Substitutions in a minibinder against a glutaredoxin domain-containing protein

The target is a glutaredoxin domain-containing protein from the Terrabacteria group, and its sequence here may be one domain of a larger protein. The site consists mainly of its C-terminal helix and the preceding loop, with a few residues from nearer the N-terminus.

Target sequence: MRKKWPEIIMYSRPLCSDCIRSKNFLENNHIPFKEINILENPSAKKDMKKINNGRESVPTIIINNNTVVIEPTNYELMAGITKELKITEQNN

Starting minibinder, 71 residues: MKKTKAQRITEAFNDYNAKMEVKMPLIIKELSKTLGPAEIQMSMRFIRAEAFEKFVGGFMRKLIAILDDPN

Co-folded model of the target and the binder:
Amino acid sequence: MRKKWPEIIMYSRPLCSDCIRSKNFLENNHIPFKEINILENPSAKKDMKKINNGRESVPTIIINNNTVVIEPTNYELMAGITKELKITEQNN
Amino acid sequence: MKKTKAQRITEAFNDYNAKMEVKMPLIIKELSKTLGPAEIQMSMRFIRAEAFEKFVGGFMRKLIAILDDPN
């Protein structure tokens, strides 16, 4: 089945305003994503820390298992998504 | 000359960014009434994000139309 949007995984934690901002942007634009709560998933927290050079910065968002945006503004998040969309269409 | 979807996505994003760049000096001029140059420089990332929020609907509609085009 062909997907319109790239695969998006968001590492988050509760009571994180930046996480809520990114989540609201994705939901309001009907962009599907998977959210991983690092407080409930120690192995996922370890994986995220490898991406963040040992830091626990949330949200950390991975797009198509390639582009990583860390604590992004909504512009930076959409720019990352757009980059991955361009790559996908270039390879078709 | 036929444009691919990748070319159309690139053009839409570049057009959007160009429109933002035209607006940025006007926004910075208004902020300069209350903020100094160092404060503006430190805030440029968030100034761009605010400008994006004002115009994101137009870009999103164009992007979705490109993605939904069966051709």
């Amino acid at each position: 089945m062909r997907k319109k949007w790239p695969e998006i995984i968001m590492y988050s934690r509760p009571l994180c305003s930046d996480c809520i901002r990114s989540k609201n942007f994705l939901e309001n634009n009907h962009i599907p994503f998977k959210e991983i709560n690092i407080l409930e998933n120690p192995s996922a927290k370890k994986d995220m820390k490898k991406i963040n050079n040992g830091r626990e910065s949330v949200p950390t968002i991975i797009i198509n298992n390639n582009t990583v945006v860390i604590e992004p503004t909504n512009y930076e998040l959409m720019a990352g998504i757009t980059k991955e969309l361009k790559i996908t269409e270039q390879n078709n | 000359m036929k444009k691919t979807k990748a070319q159309r996505i690139t053009e839409a994003f570049n057009d959007y960014n160009a429109k933002m760049e035209v607006k940025m000096p006007l926004i910075i001029k208004e902020l300069s009434k209350t903020l100094g140059p160092a404060e503006i420089q430190m805030s440029m990332r968030f100034i761009r994000a605010e400008a994006f929020e004002k115009f994101v609907g137009g870009f999103m509609r164009k992007l979705i139309a490109i993605l939904d085009d069966p051709n």

The binder meets this site with two helices. Helix 1 runs along the target from Tyr75 to Gln90, while helix 2 reaches from the target's Glu71 and Thr73, across Met78, to Trp5 and Leu85. All structures and outcomes here are predicted, and none has been measured. Every substitution is in the binder, and each mutant is compared with its parent, the best design up to that point.

With Leu63Ser+Asp68Asn, the modelled interface deteriorates sharply. In the parent, binder Leu63 lies against target Trp5 and Leu85, and binder Asp68 forms a salt bridge with target Lys4. The mutant cannot be placed reliably on the target. It gives up both hydrophobic bulk and a charge, and either loss could be responsible.

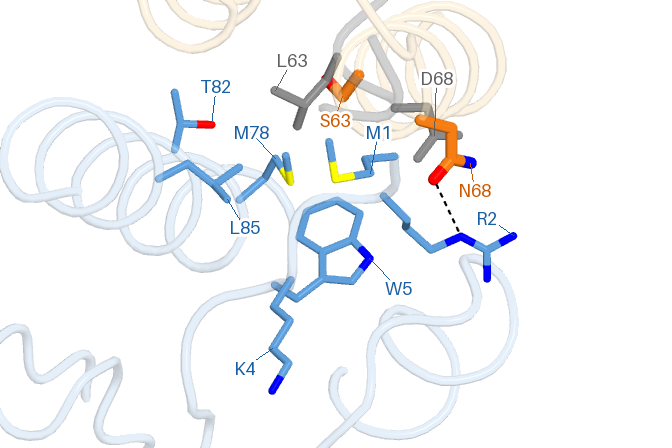
Leu63Ser+Asp68Asn near target Lys4, Trp5 and Leu85, with old side chains in gray, new ones in orange and target residues in blue. Only one of the repeated predictions is pictured each time, with dashes for its possible hydrogen bonds; the text follows the consensus of the predictions, so the two can differ.

Phe46Leu+Arg48Leu is inferior by the score. Binder Phe46 rests on target Thr73 and binder Arg48 grazes target Tyr75, whereas neither leucine keeps a consistent contact. Leucine may lack the reach, though the pair does not show which position matters.

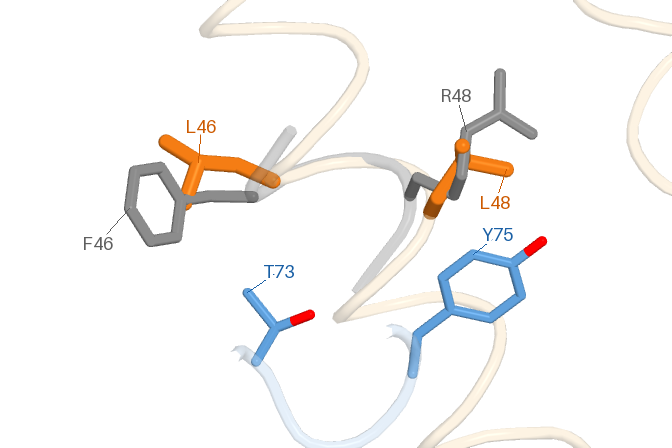
Phe46Leu+Arg48Leu beside target Thr73 and Tyr75.

Arg45Glu+Phe59Arg is computed to be highly unfavorable. Binder Arg45 normally hydrogen-bonds to the backbone of target Glu71 and pairs with target Glu76, while binder Phe59 covers target Met78. No dependable bound arrangement emerges for the mutant. An acid facing an acid and a charge on a nonpolar patch are both plausible causes.

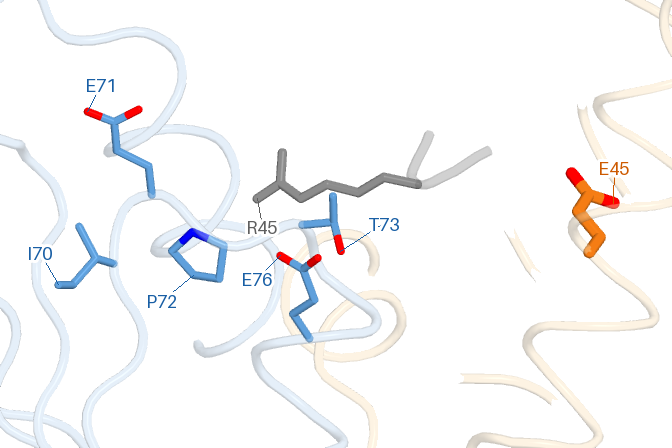
Arg45Glu, laid onto the parent's pose, near target Glu71, Thr73 and Glu76.

Ala49Glu leaves the score essentially unchanged. Glutamate keeps alanine's contact with target Thr73 and adds hydrogen bonds to the backbone of target Asn74 and Tyr75. Elsewhere, binder Tyr16 gains target Met78, but binder Phe46 loses target Thr73. The gains and losses may cancel, and the parent stays.

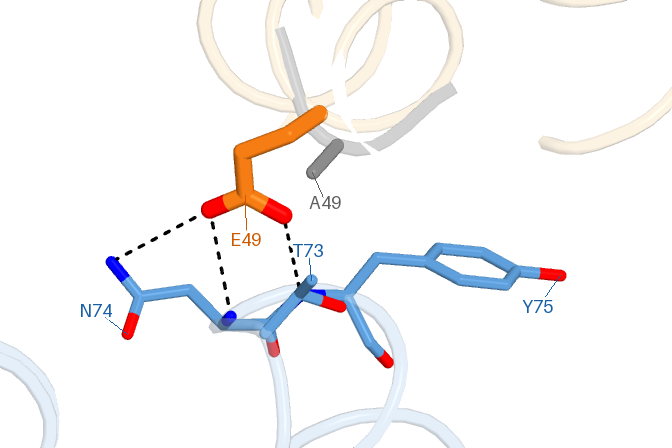
Ala49Glu with target Thr73, Asn74 and Tyr75.

Leu63Lys is expected to be a much weaker binder. The leucine that sits against target Trp5 and Leu85 becomes a charged residue, and the prediction no longer settles on a trustworthy complex. This single substitution suggests that the patch needs a nonpolar partner, which also fits the earlier serine mutant.

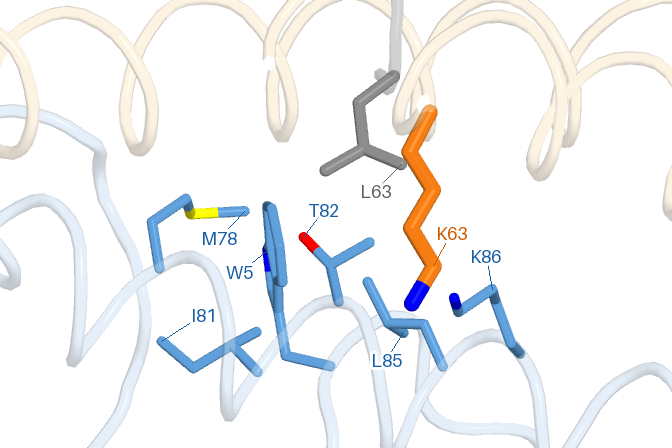
Leu63Lys, laid onto the parent's pose, near target Trp5, Met78 and Leu85.

Ala6Tyr+Phe13Leu comes out about level with the parent. Binder Tyr6 adds target Lys86 to alanine's contacts with target Glu89 and Gln90. However, binder Phe13 spans target Tyr75, Ala79 and Thr82, and leucine only brushes the last of these. The hydrogen bond from binder Asn17 to target Tyr75 also goes, so one substitution may be offsetting the other.

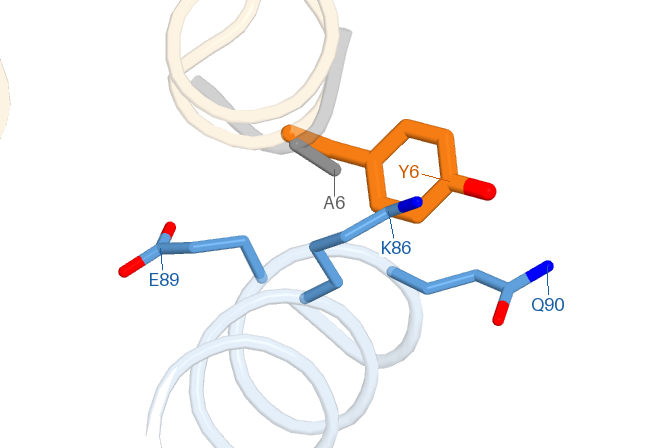
Ala6Tyr beside target Lys86, Glu89 and Gln90.

With Phe13Trp, the modelled interface improves, and this mutant becomes the parent. Tryptophan retains phenylalanine's contacts with target Tyr75, Ala79 and Thr82 and also reaches target Met78. A larger aromatic side chain with a polar group plausibly suits this partly nonpolar, partly hydroxyl-bearing face of the helix.

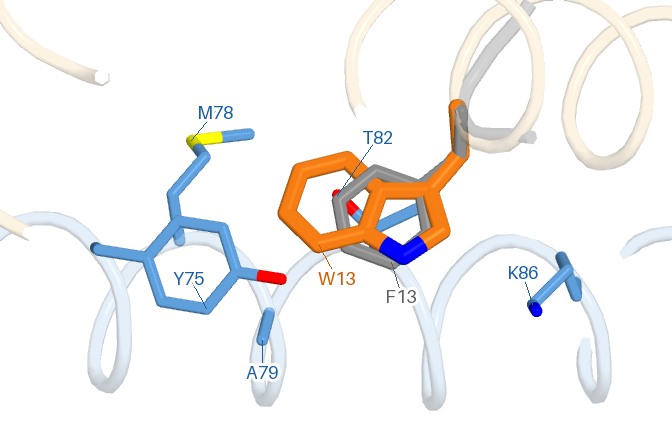
Phe13Trp with target Tyr75, Met78, Ala79 and Thr82.

Thr10Glu+Met20Ile is superior by the score, and both substitutions are carried forward. Binder Thr10 hardly reaches target Lys86, whereas glutamate forms a salt bridge with it. Binder Ile20 leans on target Tyr75 as methionine did, but with a branched, less flexible side chain. Either the charge pair or firmer packing could explain the gain.

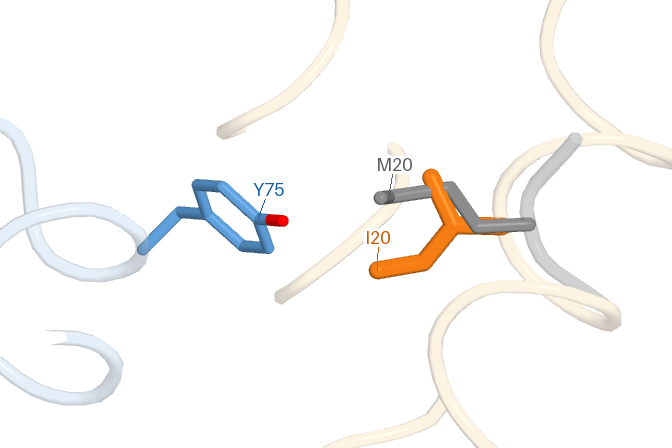
Met20Ile next to target Tyr75.

Ala49Asn+Phe59Met is computed to be neutral and is not kept. Asparagine keeps alanine's contact with target Thr73 and hydrogen-bonds to the backbone of target Asn74 and Tyr75, while methionine takes over phenylalanine's contact with target Met78. New hydrogen bonds here again bring no evident benefit, perhaps because they only replace bonds to water.

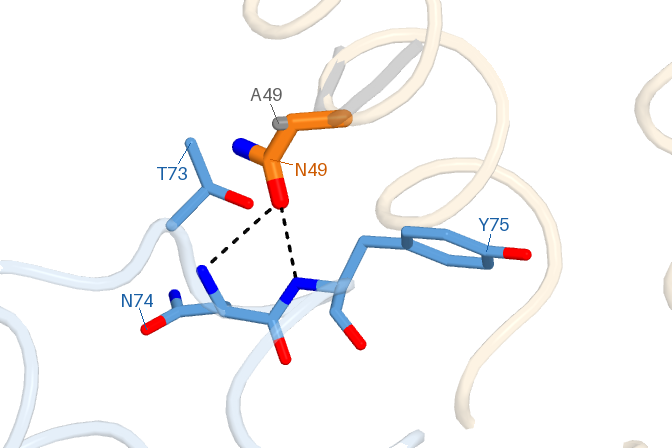
Ala49Asn with target Thr73, Asn74 and Tyr75.

Lys5Arg+Arg48Ser is expected to hurt a great deal. Like the lysine, binder Arg5 touches target Glu89, and it now forms a salt bridge there, but it also lies near the positive target Arg2. Binder Ser48 loses the packing that arginine has on target Tyr75 in this parent. Repulsion may contribute, although the earlier mutant lacking binder Arg48 also suffers, which points tentatively to that position.

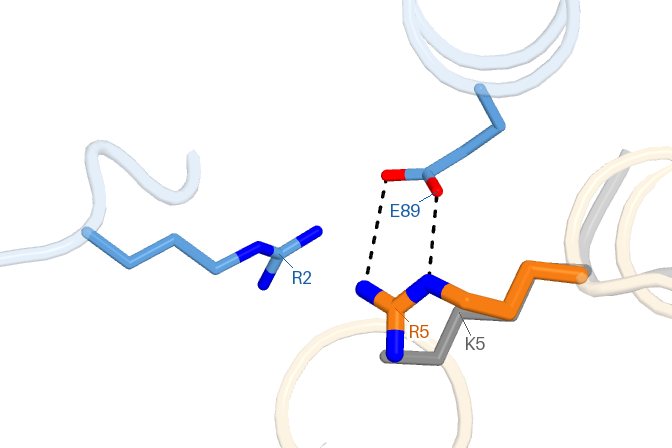
Lys5Arg near target Arg2 and Glu89.

Asn17Val+Lys19Gly makes no appreciable difference to the score. Valine cannot keep asparagine's hydrogen bond to target Tyr75, and binder position 19 has no lasting contact either way. Binder Ile20 and Arg48 lose target Tyr75, and binder Phe52 loses target Phe25. New packing of binder Glu53 on target Asn74 and binder Phe59 on target Thr82 may compensate.

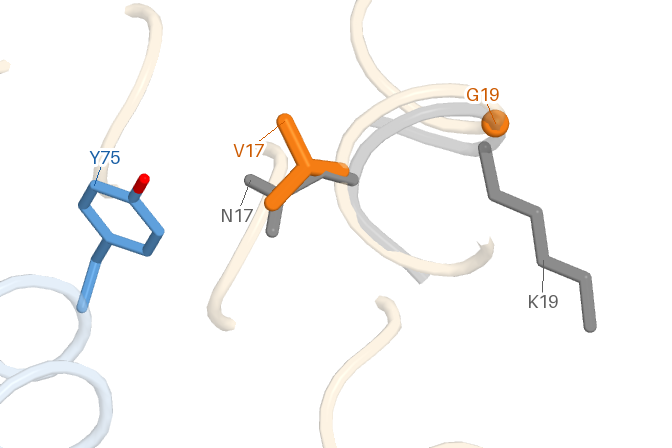
Asn17Val+Lys19Gly with target Tyr75.

Ala6Lys+Tyr16Met is computed to be favorable and becomes the parent. Binder Lys6 keeps alanine's contacts with target Glu89 and Gln90, hydrogen-bonds to the latter and extends to target Lys86. Binder Met16 lightly touches target Tyr75, where tyrosine had no stable contact. The lysine makes the more visible change, but that does not establish it as the cause.

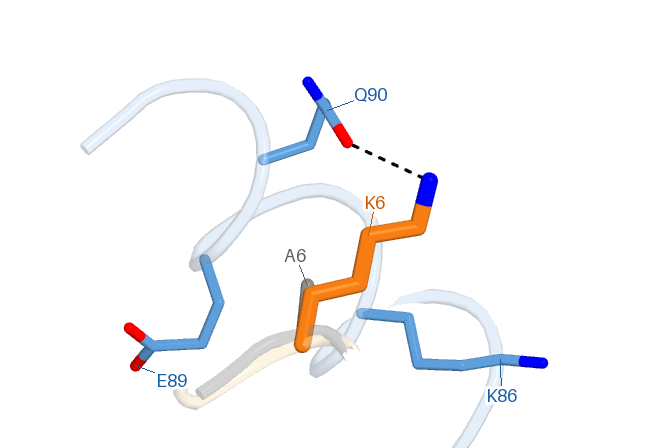
Ala6Lys beside target Lys86, Glu89 and Gln90.

Phe52Asp+Leu67Phe is far inferior by the score. Binder Phe52 nestles among target Phe25, Asn74, Tyr75 and Met78, and aspartate retains only Tyr75. Binder Phe67 keeps leucine's contacts with target Trp5 and Leu85 and adds target Lys4. Binder Ile9, Phe46 and Arg48 also lose contacts, although binder Met16 settles onto target Tyr75. Replacing a central aromatic ring with a small acid is the likelier cause, though it is not tested alone.

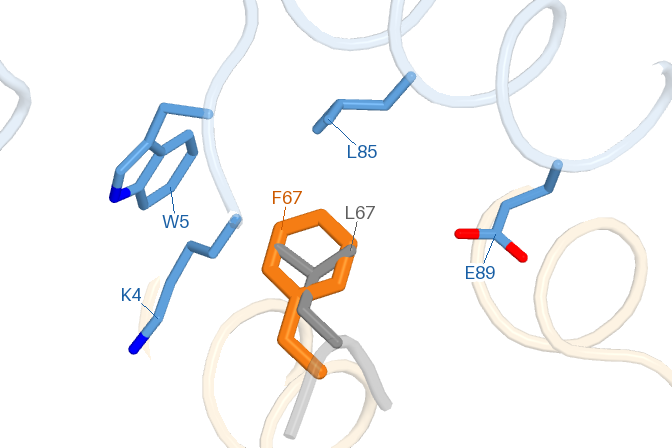
Leu67Phe near target Lys4, Trp5 and Leu85.

Glu10Thr+Phe46Asp scores much like the parent. Binder Glu10 only skims target Lys86 in this parent, as does threonine, and binder Asp46 keeps just a trace of phenylalanine's contact with target Thr73. Neither replaced side chain appears essential. That hints that binder Ile20 and Arg48 matter more in the earlier pairs involving these positions.

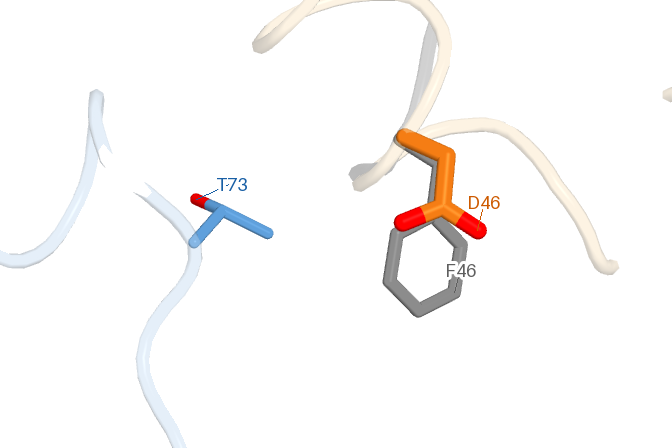
Phe46Asp next to target Thr73.

Lys6Ala+Gln41Ala is expected neither to help nor to hurt. Binder Ala6 still touches target Glu89 and Gln90 but gives up the hydrogen bond and the contact with target Lys86. Binder position 41 has no regular target partner before or after. The lysine's extra contacts therefore seem to be worth little.

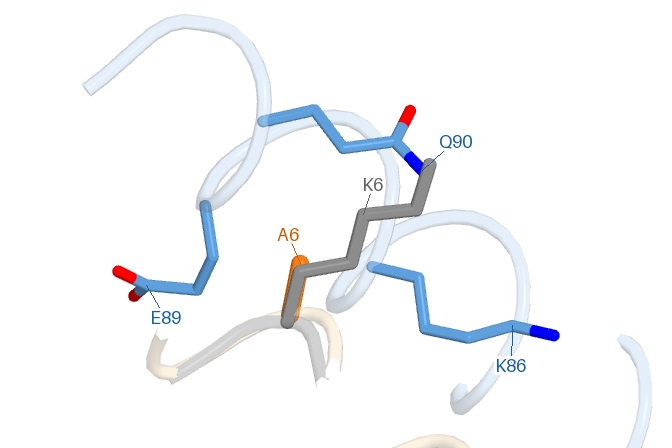
Lys6Ala beside target Lys86, Glu89 and Gln90.

With Trp13Tyr, the score holds steady, and tryptophan stays. Tyrosine keeps target Ala79 and Thr82 but loses target Tyr75 and Met78. The contacts do not explain why this costs so little, and they caution against crediting tryptophan's earlier gain to target Met78 alone.

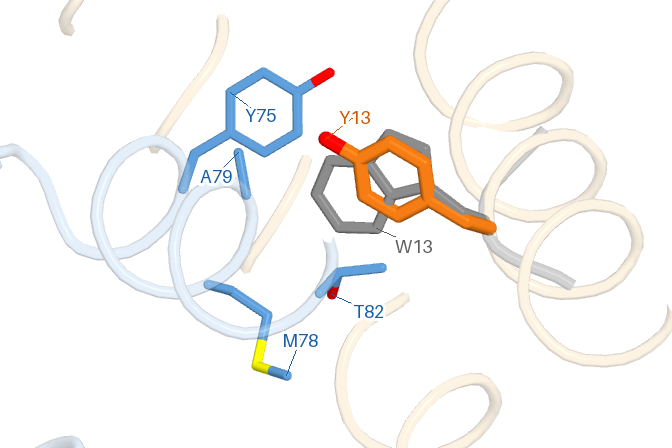
Trp13Tyr with target Tyr75, Met78, Ala79 and Thr82.

Lys6Ala+Ser43Lys is predicted to bind about as well as the parent. Alanine again loses the contact with target Lys86 and the hydrogen bond to target Gln90, while neither residue at binder position 43 engages the target consistently. This indirectly suggests that Tyr16Met contributes to the earlier gain, though its light contact does not say how.

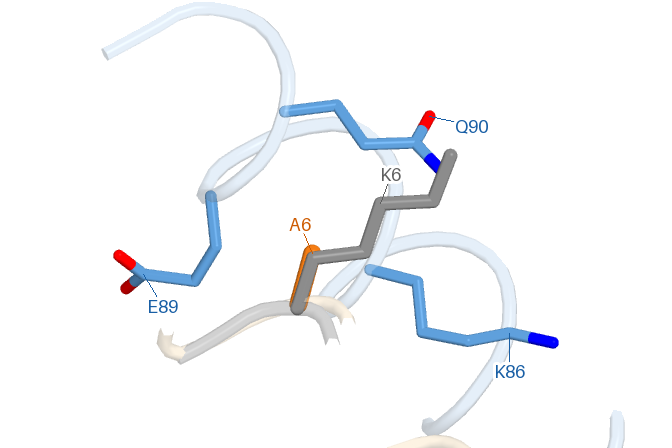
Lys6Ala with target Lys86, Glu89 and Gln90.

Arg45Val+Ala49Leu is expected to be a weaker binder. Valine loses arginine's hydrogen bond to target Glu71, its salt bridge with target Glu76 and its packing on target Thr73. Leucine, like alanine, touches only target Thr73, and binder Ile20, Phe46 and Arg48 lose their contacts. Since binder position 49 tolerates other larger residues, the missing arginine is the more probable cause.

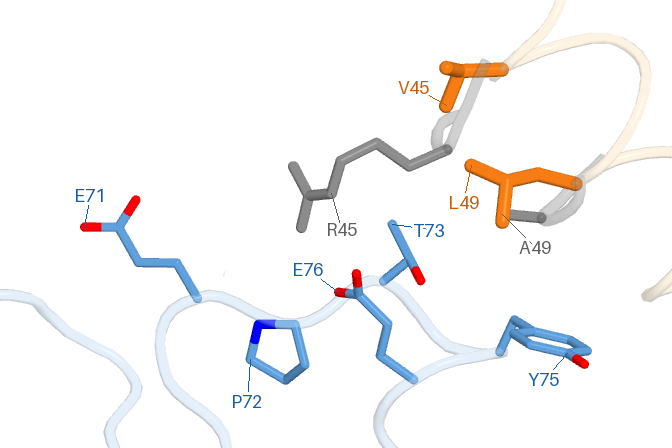
Arg45Val+Ala49Leu near target Glu71, Thr73, Tyr75 and Glu76.

The best design of the series carries Ala6Lys+Thr10Glu+Phe13Trp+Tyr16Met+Met20Ile. It is far superior to the start by the score, and its interface is predicted with confidence.

Its sequence: MKKTKKQRIEEAWNDMNAKIEVKMPLIIKELSKTLGPAEIQMSMRFIRAEAFEKFVGGFMRKLIAILDDPN

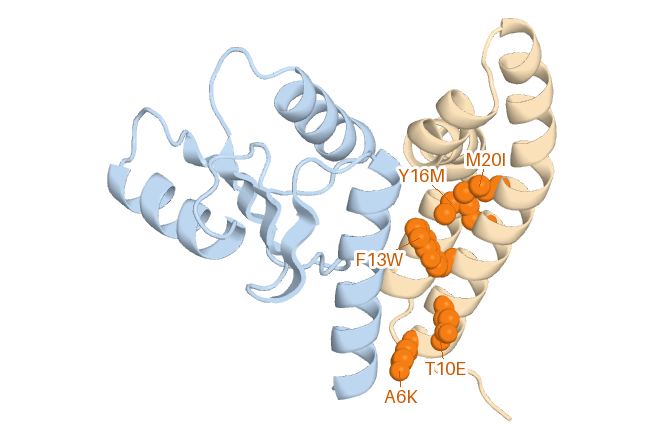
The whole final complex, with the target in pale blue, the binder in pale orange and side chains that differ from the start as orange spheres.

Against this target, the predictions favor a hydrophobic core. They call most clearly for a nonpolar residue such as leucine at binder position 63, facing target Trp5 and Leu85. At binder position 13, over target Ala79 and Thr82, they prefer tryptophan to phenylalanine, with tyrosine about as good as tryptophan. Paired substitutions give less direct support for an aromatic ring at binder position 52, against target Phe25, Tyr75 and Met78, and for arginine at binder positions 45 and 48, facing target Glu76 and Tyr75 respectively. Binder Ile20 and Met16, near target Tyr75, are worth keeping on similarly indirect evidence.

Binder positions 6, 10, 46 and 49 look more permissive, and extra hydrogen bonds or salt bridges do not reliably improve the score. What the predictions disfavor is putting charged or small polar side chains into the hydrophobic core, at binder position 63 and probably 52 and 59, and any of the tested pairs that remove binder Arg45 or Arg48.